Engineer: The target is a DUF2283 domain-containing protein from Cyanophyceae: MDNLKIYHDQQAKTLTIWFDDPQKEFLVDEVEENLSLIKDQQGNIIGIERLNYLGTKLDASKVEFVDF

The starting antibody Fv, numbered sequentially along each chain, is: VH: EVKLVESGGGLVKPGGSLKLSCAASGFDVDSYHMSWVRQTPEKRLEWVVSIERDGSTDYLDSVKGRFTVSRDNARNILYLQMTSLRSEDTAMYFCARIHIRGGSGSSFMDVWGAGTSVTVSS VL: DVLMTQTPLSLPVSLGDQASISCRSSQTLLNSKGVNYLDWFLQKPGQSPKLLIYKASARASGVPDRFSGSGSGTDFTLKISRVEAEDLGVYYCFQKIQEPYTFGGGTKLEIK

The predicted pose of the binder on its target:
Amino acid sequence: MDNLKIYHDQQAKTLTIWFDDPQKEFLVDEVEENLSLIKDQQGNIIGIERLNYLGTKLDASKVEFVDF
Amino acid sequence: EVKLVESGGGLVKPGGSLKLSCAASGFDVDSYHMSWVRQTPEKRLEWVVSIERDGSTDYLDSVKGRFTVSRDNARNILYLQMTSLRSEDTAMYFCARIHIRGGSGSSFMDVWGAGTSVTVSS
Amino acid sequence: DVLMTQTPLSLPVSLGDQASISCRSSQTLLNSKGVNYLDWFLQKPGQSPKLLIYKASARASGVPDRFSGSGSGTDFTLKISRVEAEDLGVYYCFQKIQEPYTFGGGTKLEIK
Repeated sequence: MDNLKIYHDQQAKTLTIWFDDPQKEFLVDEVEENLSLIKDQQGNIIGIERLNYLGTKLDASKVEFVDF
Repeated sequence: EVKLVESGGGLVKPGGSLKLSCAASGFDVDSYHMSWVRQTPEKRLEWVVSIERDGSTDYLDSVKGRFTVSRDNARNILYLQMTSLRSEDTAMYFCARIHIRGGSGSSFMDVWGAGTSVTVSS
Repeated sequence: DVLMTQTPLSLPVSLGDQASISCRSSQTLLNSKGVNYLDWFLQKPGQSPKLLIYKASARASGVPDRFSGSGSGTDFTLKISRVEAEDLGVYYCFQKIQEPYTFGGGTKLEIK
């Protein structure tokens, strides 16, 4: 996957960030209430999902890229 | 806290009607797909109906035309209107919320109510 | 319709034992993208069903890591690596590959 993909389901109030292809979802470890790590078959973390996300609608103007 | 509470069950004669309610809290009932699942006296679980957040519905064939799922978004309640009830409709009725993961589209019934009992008996 | 067959129907165990529950479907639950549409539920006495596992192997919220799901296609297994008293109840598998969505007949886990 070439791009970082962010899925904000405003109705369900979920925010999912994918570091790899979402179709590789195989195992999910819930690390605390409302926060899960999504893993592929090899156990690599390929995404995170936050439930009950109450933030406003995201768009490119609300994403800040900070260099070091 | 996300919670579902069913009500409206009871004893009814064959051919009768009941309207079940599922009160939702902690989320909006029209923001998720929702489902009714029933458990027979033999402890068999049966999916009855799903309603998508766009309002599309899919019913078990044996209840199609007799059962109607609907939502009152202002009260945050999911309904199951049951008519022409038969003895085989006797069951504990649960409502459930269906979670959909953005991106992958994985779906599953993540929150269930405690159920409401329906007995259809002459 | 997709027929779901669970074995055994009853599984008596001692505390601390490993338990293994089988679920077999009459049709594949694997879609073209390699996803198995198979969930596991536990219904404790007097309670509603609670999701344990979805997509054959993903653990739901609060499910201890002693529960694991495996298998693909038509054959699936739920394992409990060390049974505790709170694990009593009836385990159901569930398919969502096609309507009508169907449950297995259940496996009752009983502590000796």

Analyst: All structures and binding outcomes here are computed, not measured.

Engineer: What do VH Gly103 to Ala in CDR-H3 and VL Tyr54 to Ile in the framework do?

Analyst: The glycine grazes target Tyr7, Trp18 and Pro22, the tyrosine target Glu25 and Val28. Predicted affinity falls below the starting design, our reference. No reliable pose emerges, and neither replacement can be singled out.

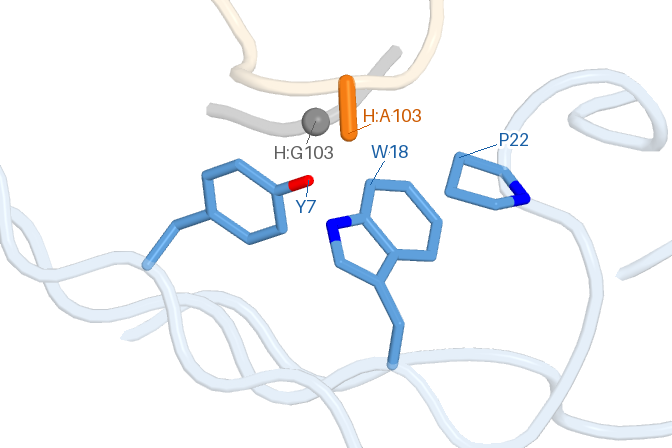
VH Gly103 to Ala, old residue gray and new orange, with target Tyr7, Trp18 and Pro22 in blue. Only one of the repeated predictions is pictured each time, with dashes for its possible hydrogen bonds; only those that persist from model to model count as bonds in the text.

Engineer: And VL Lys33 to Leu, in CDR-L1?

Analyst: The lysine just reaches target Gln23. Predicted affinity is lower. The pose is uncertain, and so faint a contact explains little.

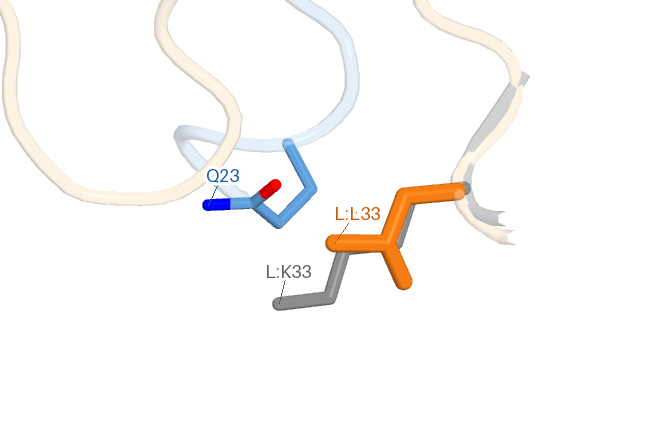
VL Lys33 to Leu near target Gln23, overlaid on the reference pose.

Engineer: VH Ser104 to Thr, in CDR-H3?

Analyst: The serine rests against target Pro22 and hydrogen-bonds to Glu25. Predicted affinity is about level, so serine stays. Threonine keeps only the Pro22 contact, suggesting the bond is dispensable here.

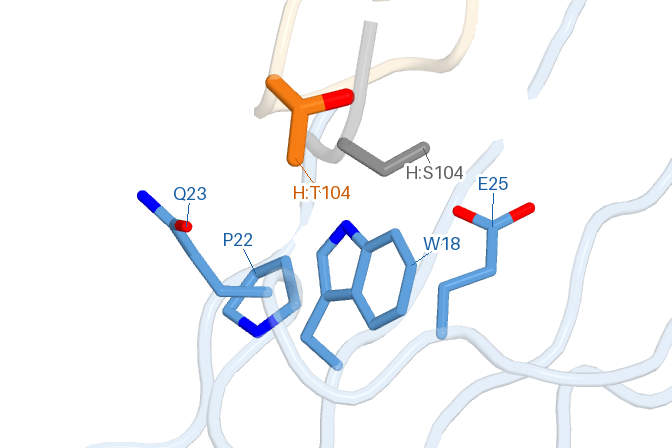
VH Ser104 to Thr with target Trp18, Pro22, Gln23 and Glu25.

Engineer: What about VL Ser61 to Tyr, in CDR-L2?

Analyst: The serine brushes target Glu30. Predicted affinity is essentially unchanged, and the reference stands. Tyrosine lies against Glu30 and hydrogen-bonds to it, without evident benefit.

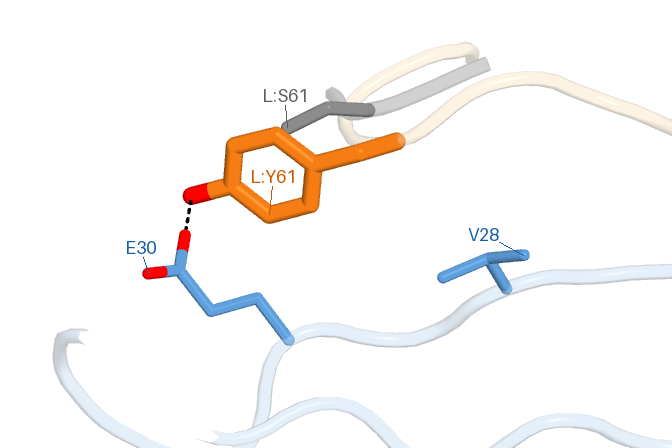
VL Ser61 to Tyr near target Val28 and Glu30, with the old binder overlaid on the new pose.

Engineer: VL Tyr54 to Ala?

Analyst: The ring lightly touches target Glu25 and Val28. Predicted affinity falls. The variant has no dependable pose, and those marginal contacts leave the cause unclear.

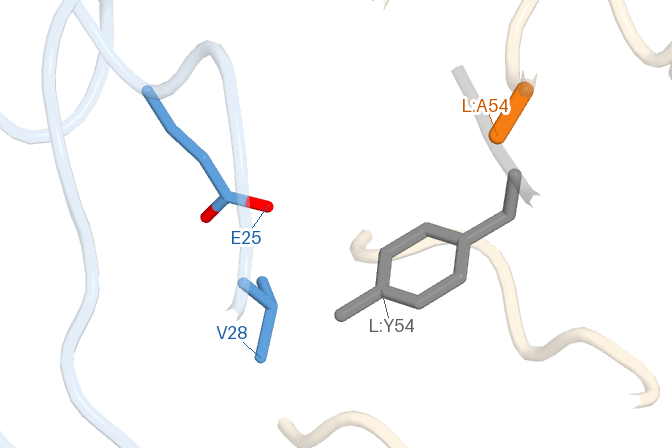
VL Tyr54 to Ala beside target Glu25 and Val28.

Engineer: How about VH Asp28 to Asn in CDR-H1, with VL Tyr54 to Lys, Arg59 to Lys and Ser61 to Ile?

Analyst: The aspartate forms a salt bridge with target Lys13, and the arginine pairs backbones with Val28; the others make only their light contacts. Predicted affinity is lower. The pose is unresolved, though losing the salt bridge may contribute.

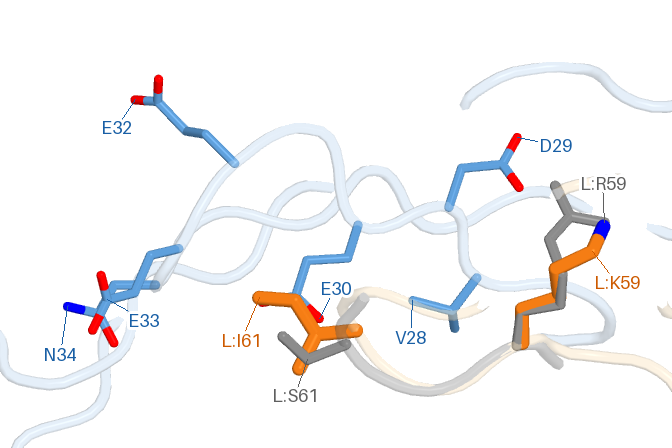
VL Arg59 to Lys and Ser61 to Ile near target Val28, Asp29 and Glu30, overlaid on the reference pose.

Engineer: VH His99 to Thr in CDR-H3, plus VL Lys33 to Arg?

Analyst: The histidine hydrogen-bonds to target Glu49, while the lysine skims Gln23. Predicted affinity falls sharply. Threonine may be too short to reach Glu49, but there is no trustworthy pose, and either replacement could be responsible.

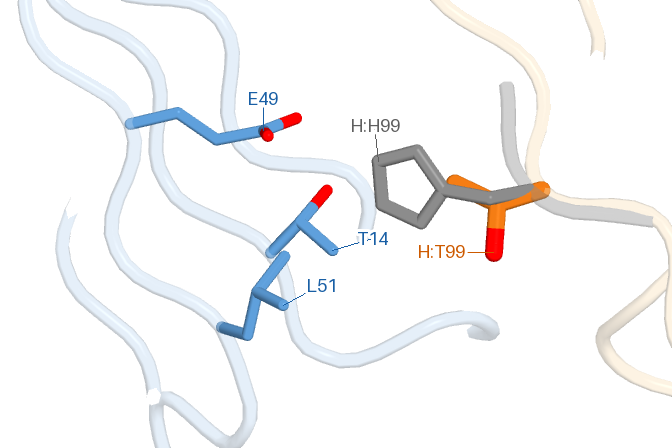
VH His99 to Thr near target Thr14, Glu49 and Leu51, overlaid on the reference pose.

Engineer: VH Ser31 to Leu in CDR-H1, with VL Tyr54 to Lys?

Analyst: The serine touches target Gln11 and bonds to its backbone; the tyrosine grazes Glu25 and Val28. Predicted affinity is much lower. The binder cannot be placed confidently, and the two effects cannot be separated.

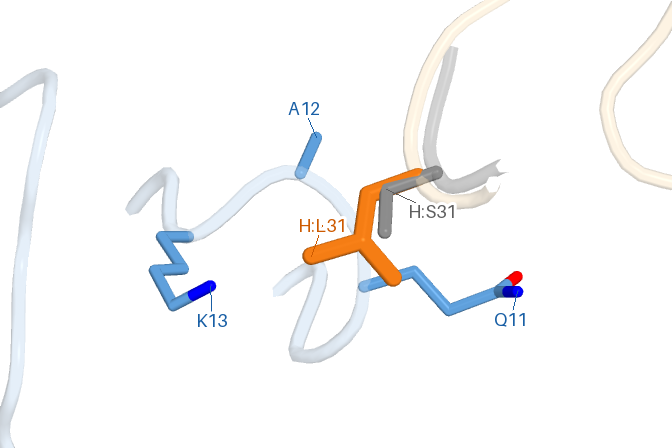
VH Ser31 to Leu near target Gln11, Ala12 and Lys13, overlaid on the reference pose.

Engineer: VH Gly102 to Gln, in CDR-H3?

Analyst: The glycine's backbone hydrogen-bonds to target Trp18. Predicted affinity rises, making this variant the reference. Glutamine keeps that bond, lies against target Tyr7 and Asp9, and hydrogen-bonds to Asp9. VH Ser104 also gains a backbone bond to target Gln23. The new side chain probably covers surface that glycine leaves bare.

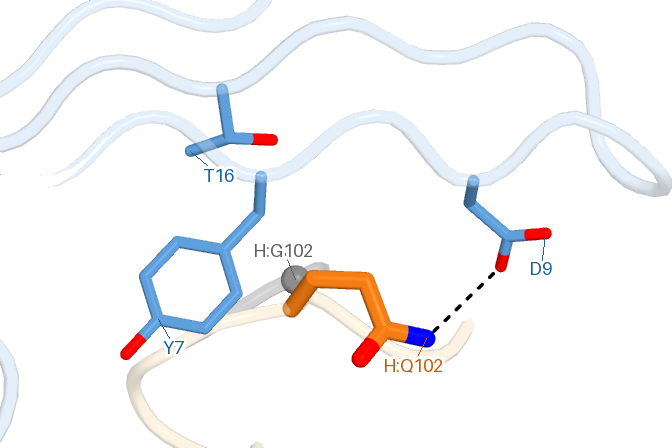
VH Gly102 to Gln with target Tyr7, Asp9 and Thr16.

Engineer: What of VH Gln102 to Asn and Gly103 to Ile, with VL Ser57 to Ile and Arg59 to His in CDR-L2?

Analyst: The glutamine holds the contacts just described, and the glycine skims target Tyr7, Trp18, Pro22 and Gln23. The serine brushes target Phe26; the arginine pairs backbones with Phe26 and Val28 and touches Leu27. Predicted affinity falls. Both isoleucines and the histidine add packing, but asparagine has no stable contact and VH Tyr32 loses target Ala12. Those losses may outweigh the gains.

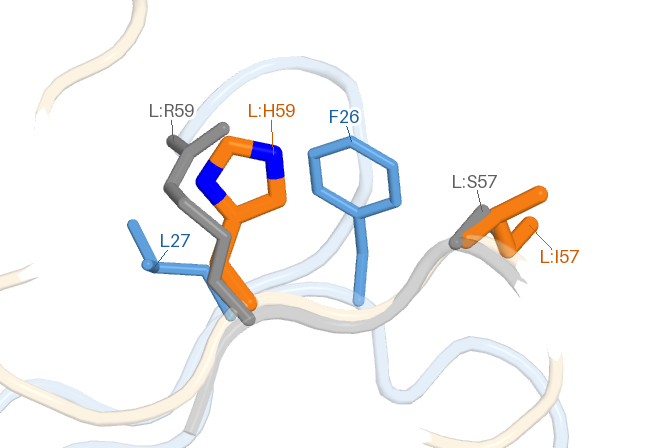
VL Arg59 to His and Ser57 to Ile beside target Phe26 and Leu27.

Engineer: And VH Ser31 to Tyr and Gln102 to Pro, with VL Ala58 to Arg and Arg59 to Tyr?

Analyst: On the target, the serine contacts Gln11, the glutamine Tyr7, Asp9 and Trp18, the alanine Phe26, and the arginine Phe26 through Val28. Predicted affinity is higher, and all four replacements enter the reference.

VH Tyr31 lies against target Gln11 and Ala12. VH Pro102 gives up Asp9 but keeps Tyr7 and the Trp18 bond. VL Arg58 bonds to the backbone of target Glu25, while VL Tyr59 retains the backbone pairing and adds packing against Phe26. A stiffer CDR-H3 and better coverage of that target strand may both help, though no replacement is isolated.

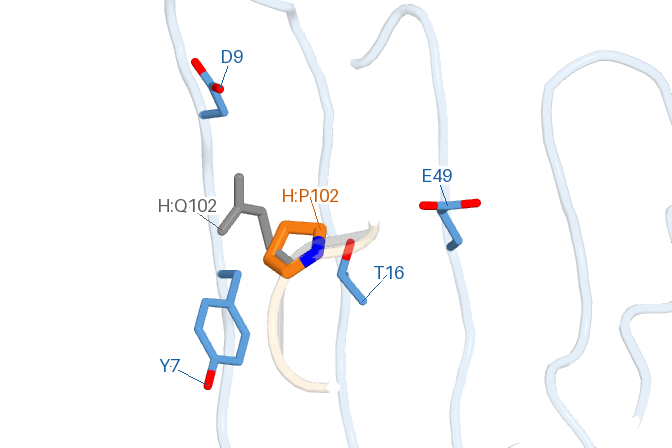
VH Gln102 to Pro with target Tyr7, Asp9, Thr16 and Glu49.

Engineer: VL Asn31 to Asp in CDR-L1, plus VL Tyr54 to Asn?

Analyst: The asparagine has no persistent target contact; the tyrosine now touches and hydrogen-bonds to target Glu25. Predicted affinity rises, and the reference takes both. Neither new residue steadily contacts the target. VH Pro102 gains target Thr16, while VH Glu1 loses target Glu33 and VH Arg101 loses target Ile38. These shifts don't readily explain the gain.

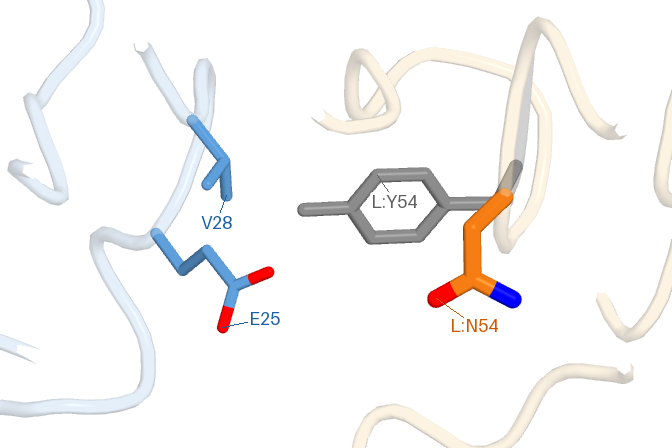
VL Tyr54 to Asn beside target Glu25 and Val28.

Engineer: What about VH Tyr31 to Asn, Arg53 to Ala and Ile100 to Val, with VL Tyr59 to Arg?

Analyst: VH Tyr31 touches target Gln11, and VH Arg53, in CDR-H2, bonds to Gln11 and forms a salt bridge with Asp9. The isoleucine has no steady partner; VL Tyr59 covers target Phe26 and Leu27. Predicted affinity falls steeply. Asparagine still engages Gln11, but alanine contacts nothing steadily, and VL Arg59 keeps only the backbone bond. The lost salt bridge and strand packing are plausible causes.

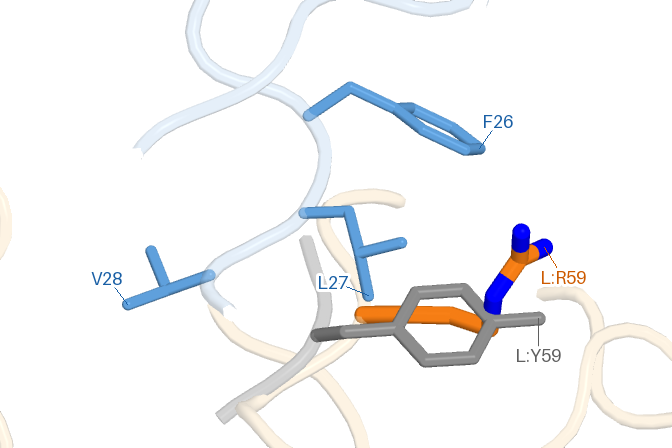
VL Tyr59 to Arg with target Phe26, Leu27 and Val28.

Engineer: VH Tyr31 to Ser and Gly103 to Pro, with VL Arg58 to Ala and Tyr59 to Arg?

Analyst: In that order, the old residues contact target Gln11, Gln23, Glu25, and Phe26 with Leu27. Predicted affinity is far lower. Proline nestles against target Tyr7, Trp18 and Pro22 but loses the backbone bond to Gln23, and alanine loses the bond to Glu25. The other three replacements undo adopted changes, so proline need not be the cause.

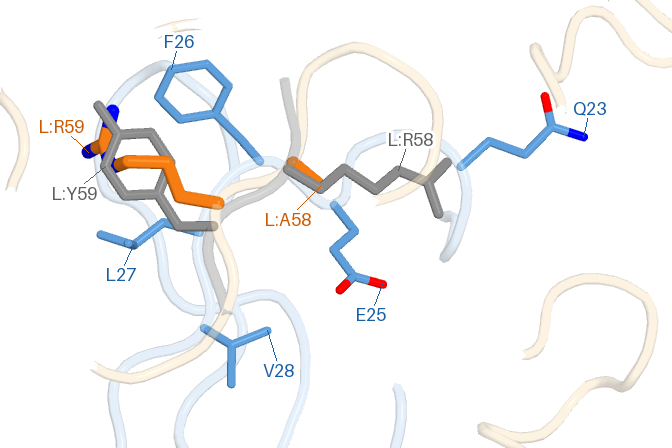
VL Tyr59 to Arg and Arg58 to Ala near target Glu25, Phe26, Leu27 and Val28.

Engineer: VH Arg53 to Thr, with VH Arg101 to Lys in CDR-H3?

Analyst: The first arginine engages target Asp9 and Gln11; the second lies against Trp18 and forms salt bridges with Glu25 and Glu49. Predicted affinity falls a long way. Threonine loses both partners, and lysine keeps the packing but bridges only to Glu25. Arginine's broad charged group probably suits these acids better.

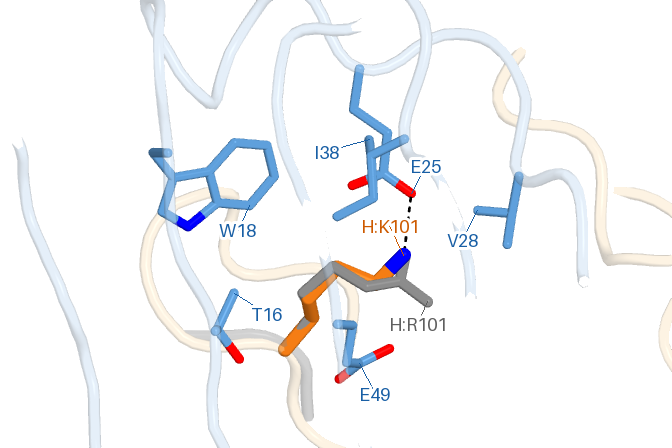
VH Arg101 to Lys with target Trp18, Glu25, Ile38 and Glu49.

Engineer: And VH Tyr31 to Ser, Tyr32 to Phe and Pro102 to Gly, with VL Tyr59 to Arg?

Analyst: VH Tyr31 touches target Gln11, and VH Tyr32 bonds to the Ala12 backbone. The proline meets target Tyr7, Thr16 and Trp18, and VL Tyr59 covers Phe26 and Leu27. Predicted affinity is much lower. Without a reliable pose, lost packing, a looser loop and the missing hydroxyl at VH position 32 are all only possibilities.

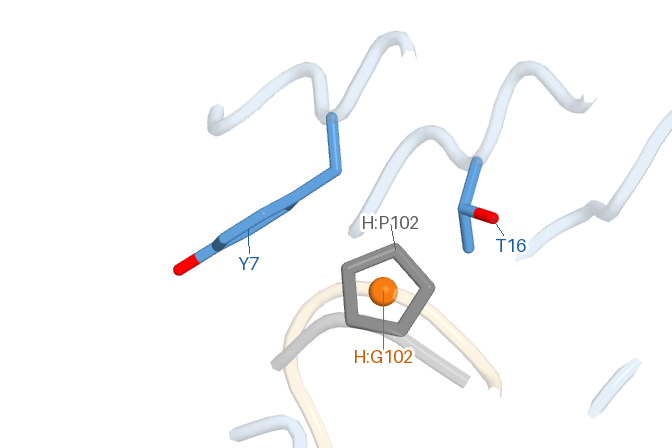
VH Pro102 to Gly beside target Tyr7 and Thr16.

Engineer: VH Ser104 to Ile, with VL Tyr59 to Gln?

Analyst: The serine sits against target Trp18, Pro22 and Glu25, bonding to Gln23 and Glu25; the tyrosine covers Phe26 and Leu27. Predicted affinity falls sharply. The pose is uncertain, but isoleucine may crowd a snug site, and glutamine may cover the strand poorly.

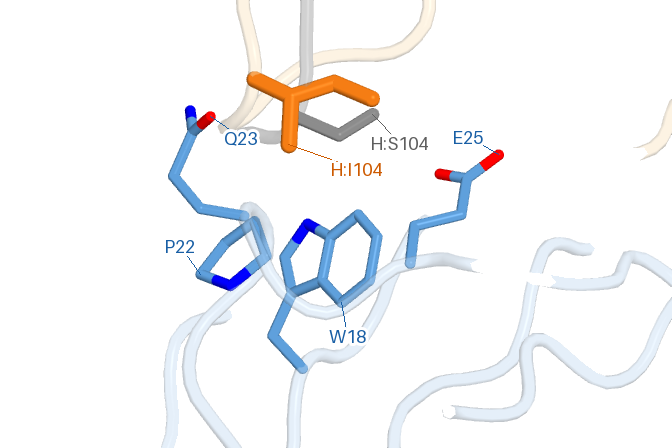
VH Ser104 to Ile with target Trp18, Pro22, Gln23 and Glu25.

Engineer: Which design is best overall?

Analyst: The reference carrying VH Tyr31 and Pro102 with VL Asp31, Asn54, Arg58 and Tyr59. Its predicted affinity is far higher than the start's, and its interface is modelled with moderate confidence: VH: EVKLVESGGGLVKPGGSLKLSCAASGFDVDYYHMSWVRQTPEKRLEWVVSIERDGSTDYLDSVKGRFTVSRDNARNILYLQMTSLRSEDTAMYFCARIHIRPGSGSSFMDVWGAGTSVTVSS VL: DVLMTQTPLSLPVSLGDQASISCRSSQTLLDSKGVNYLDWFLQKPGQSPKLLINKASRYASGVPDRFSGSGSGTDFTLKISRVEAEDLGVYYCFQKIQEPYTFGGGTKLEIK

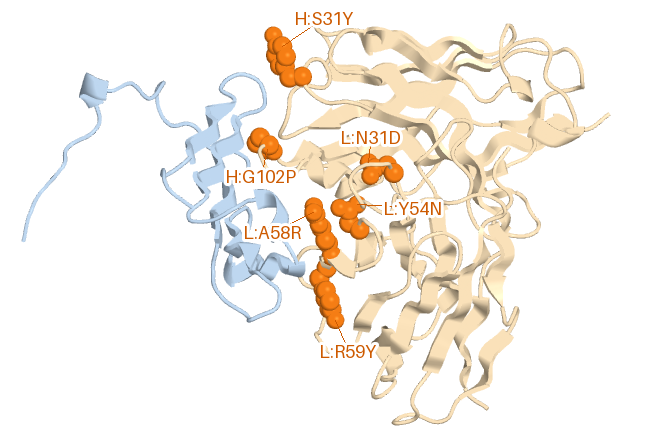
The final complex, target pale blue and binder pale orange, with side chains that differ from the start as orange spheres.

Engineer: What does this target want from a binder?

Analyst: The predictions favor arginines at VH positions 53 and 101, facing target Asp9, Glu25 and Glu49, with VH His99 bonding to Glu49 and VH Tyr32 to the Ala12 backbone. At VH position 102 they favor glutamine or proline, which reach target Tyr7 while keeping the backbone bond to Trp18, followed by glycine at 103 and a small hydroxyl side chain at 104. VH Tyr31 against target Gln11, and VL Arg58 and Tyr59 along target Glu25 to Leu27, are supported as a group.

They argue against removing those salt bridges, adding bulk at VH positions 103 and 104, or stripping the ring from VL position 59, although that evidence comes from combined replacements. Leucine at VL position 33 and alanine at VL position 54 each lower predicted affinity alone, so lightly contacting positions also need care.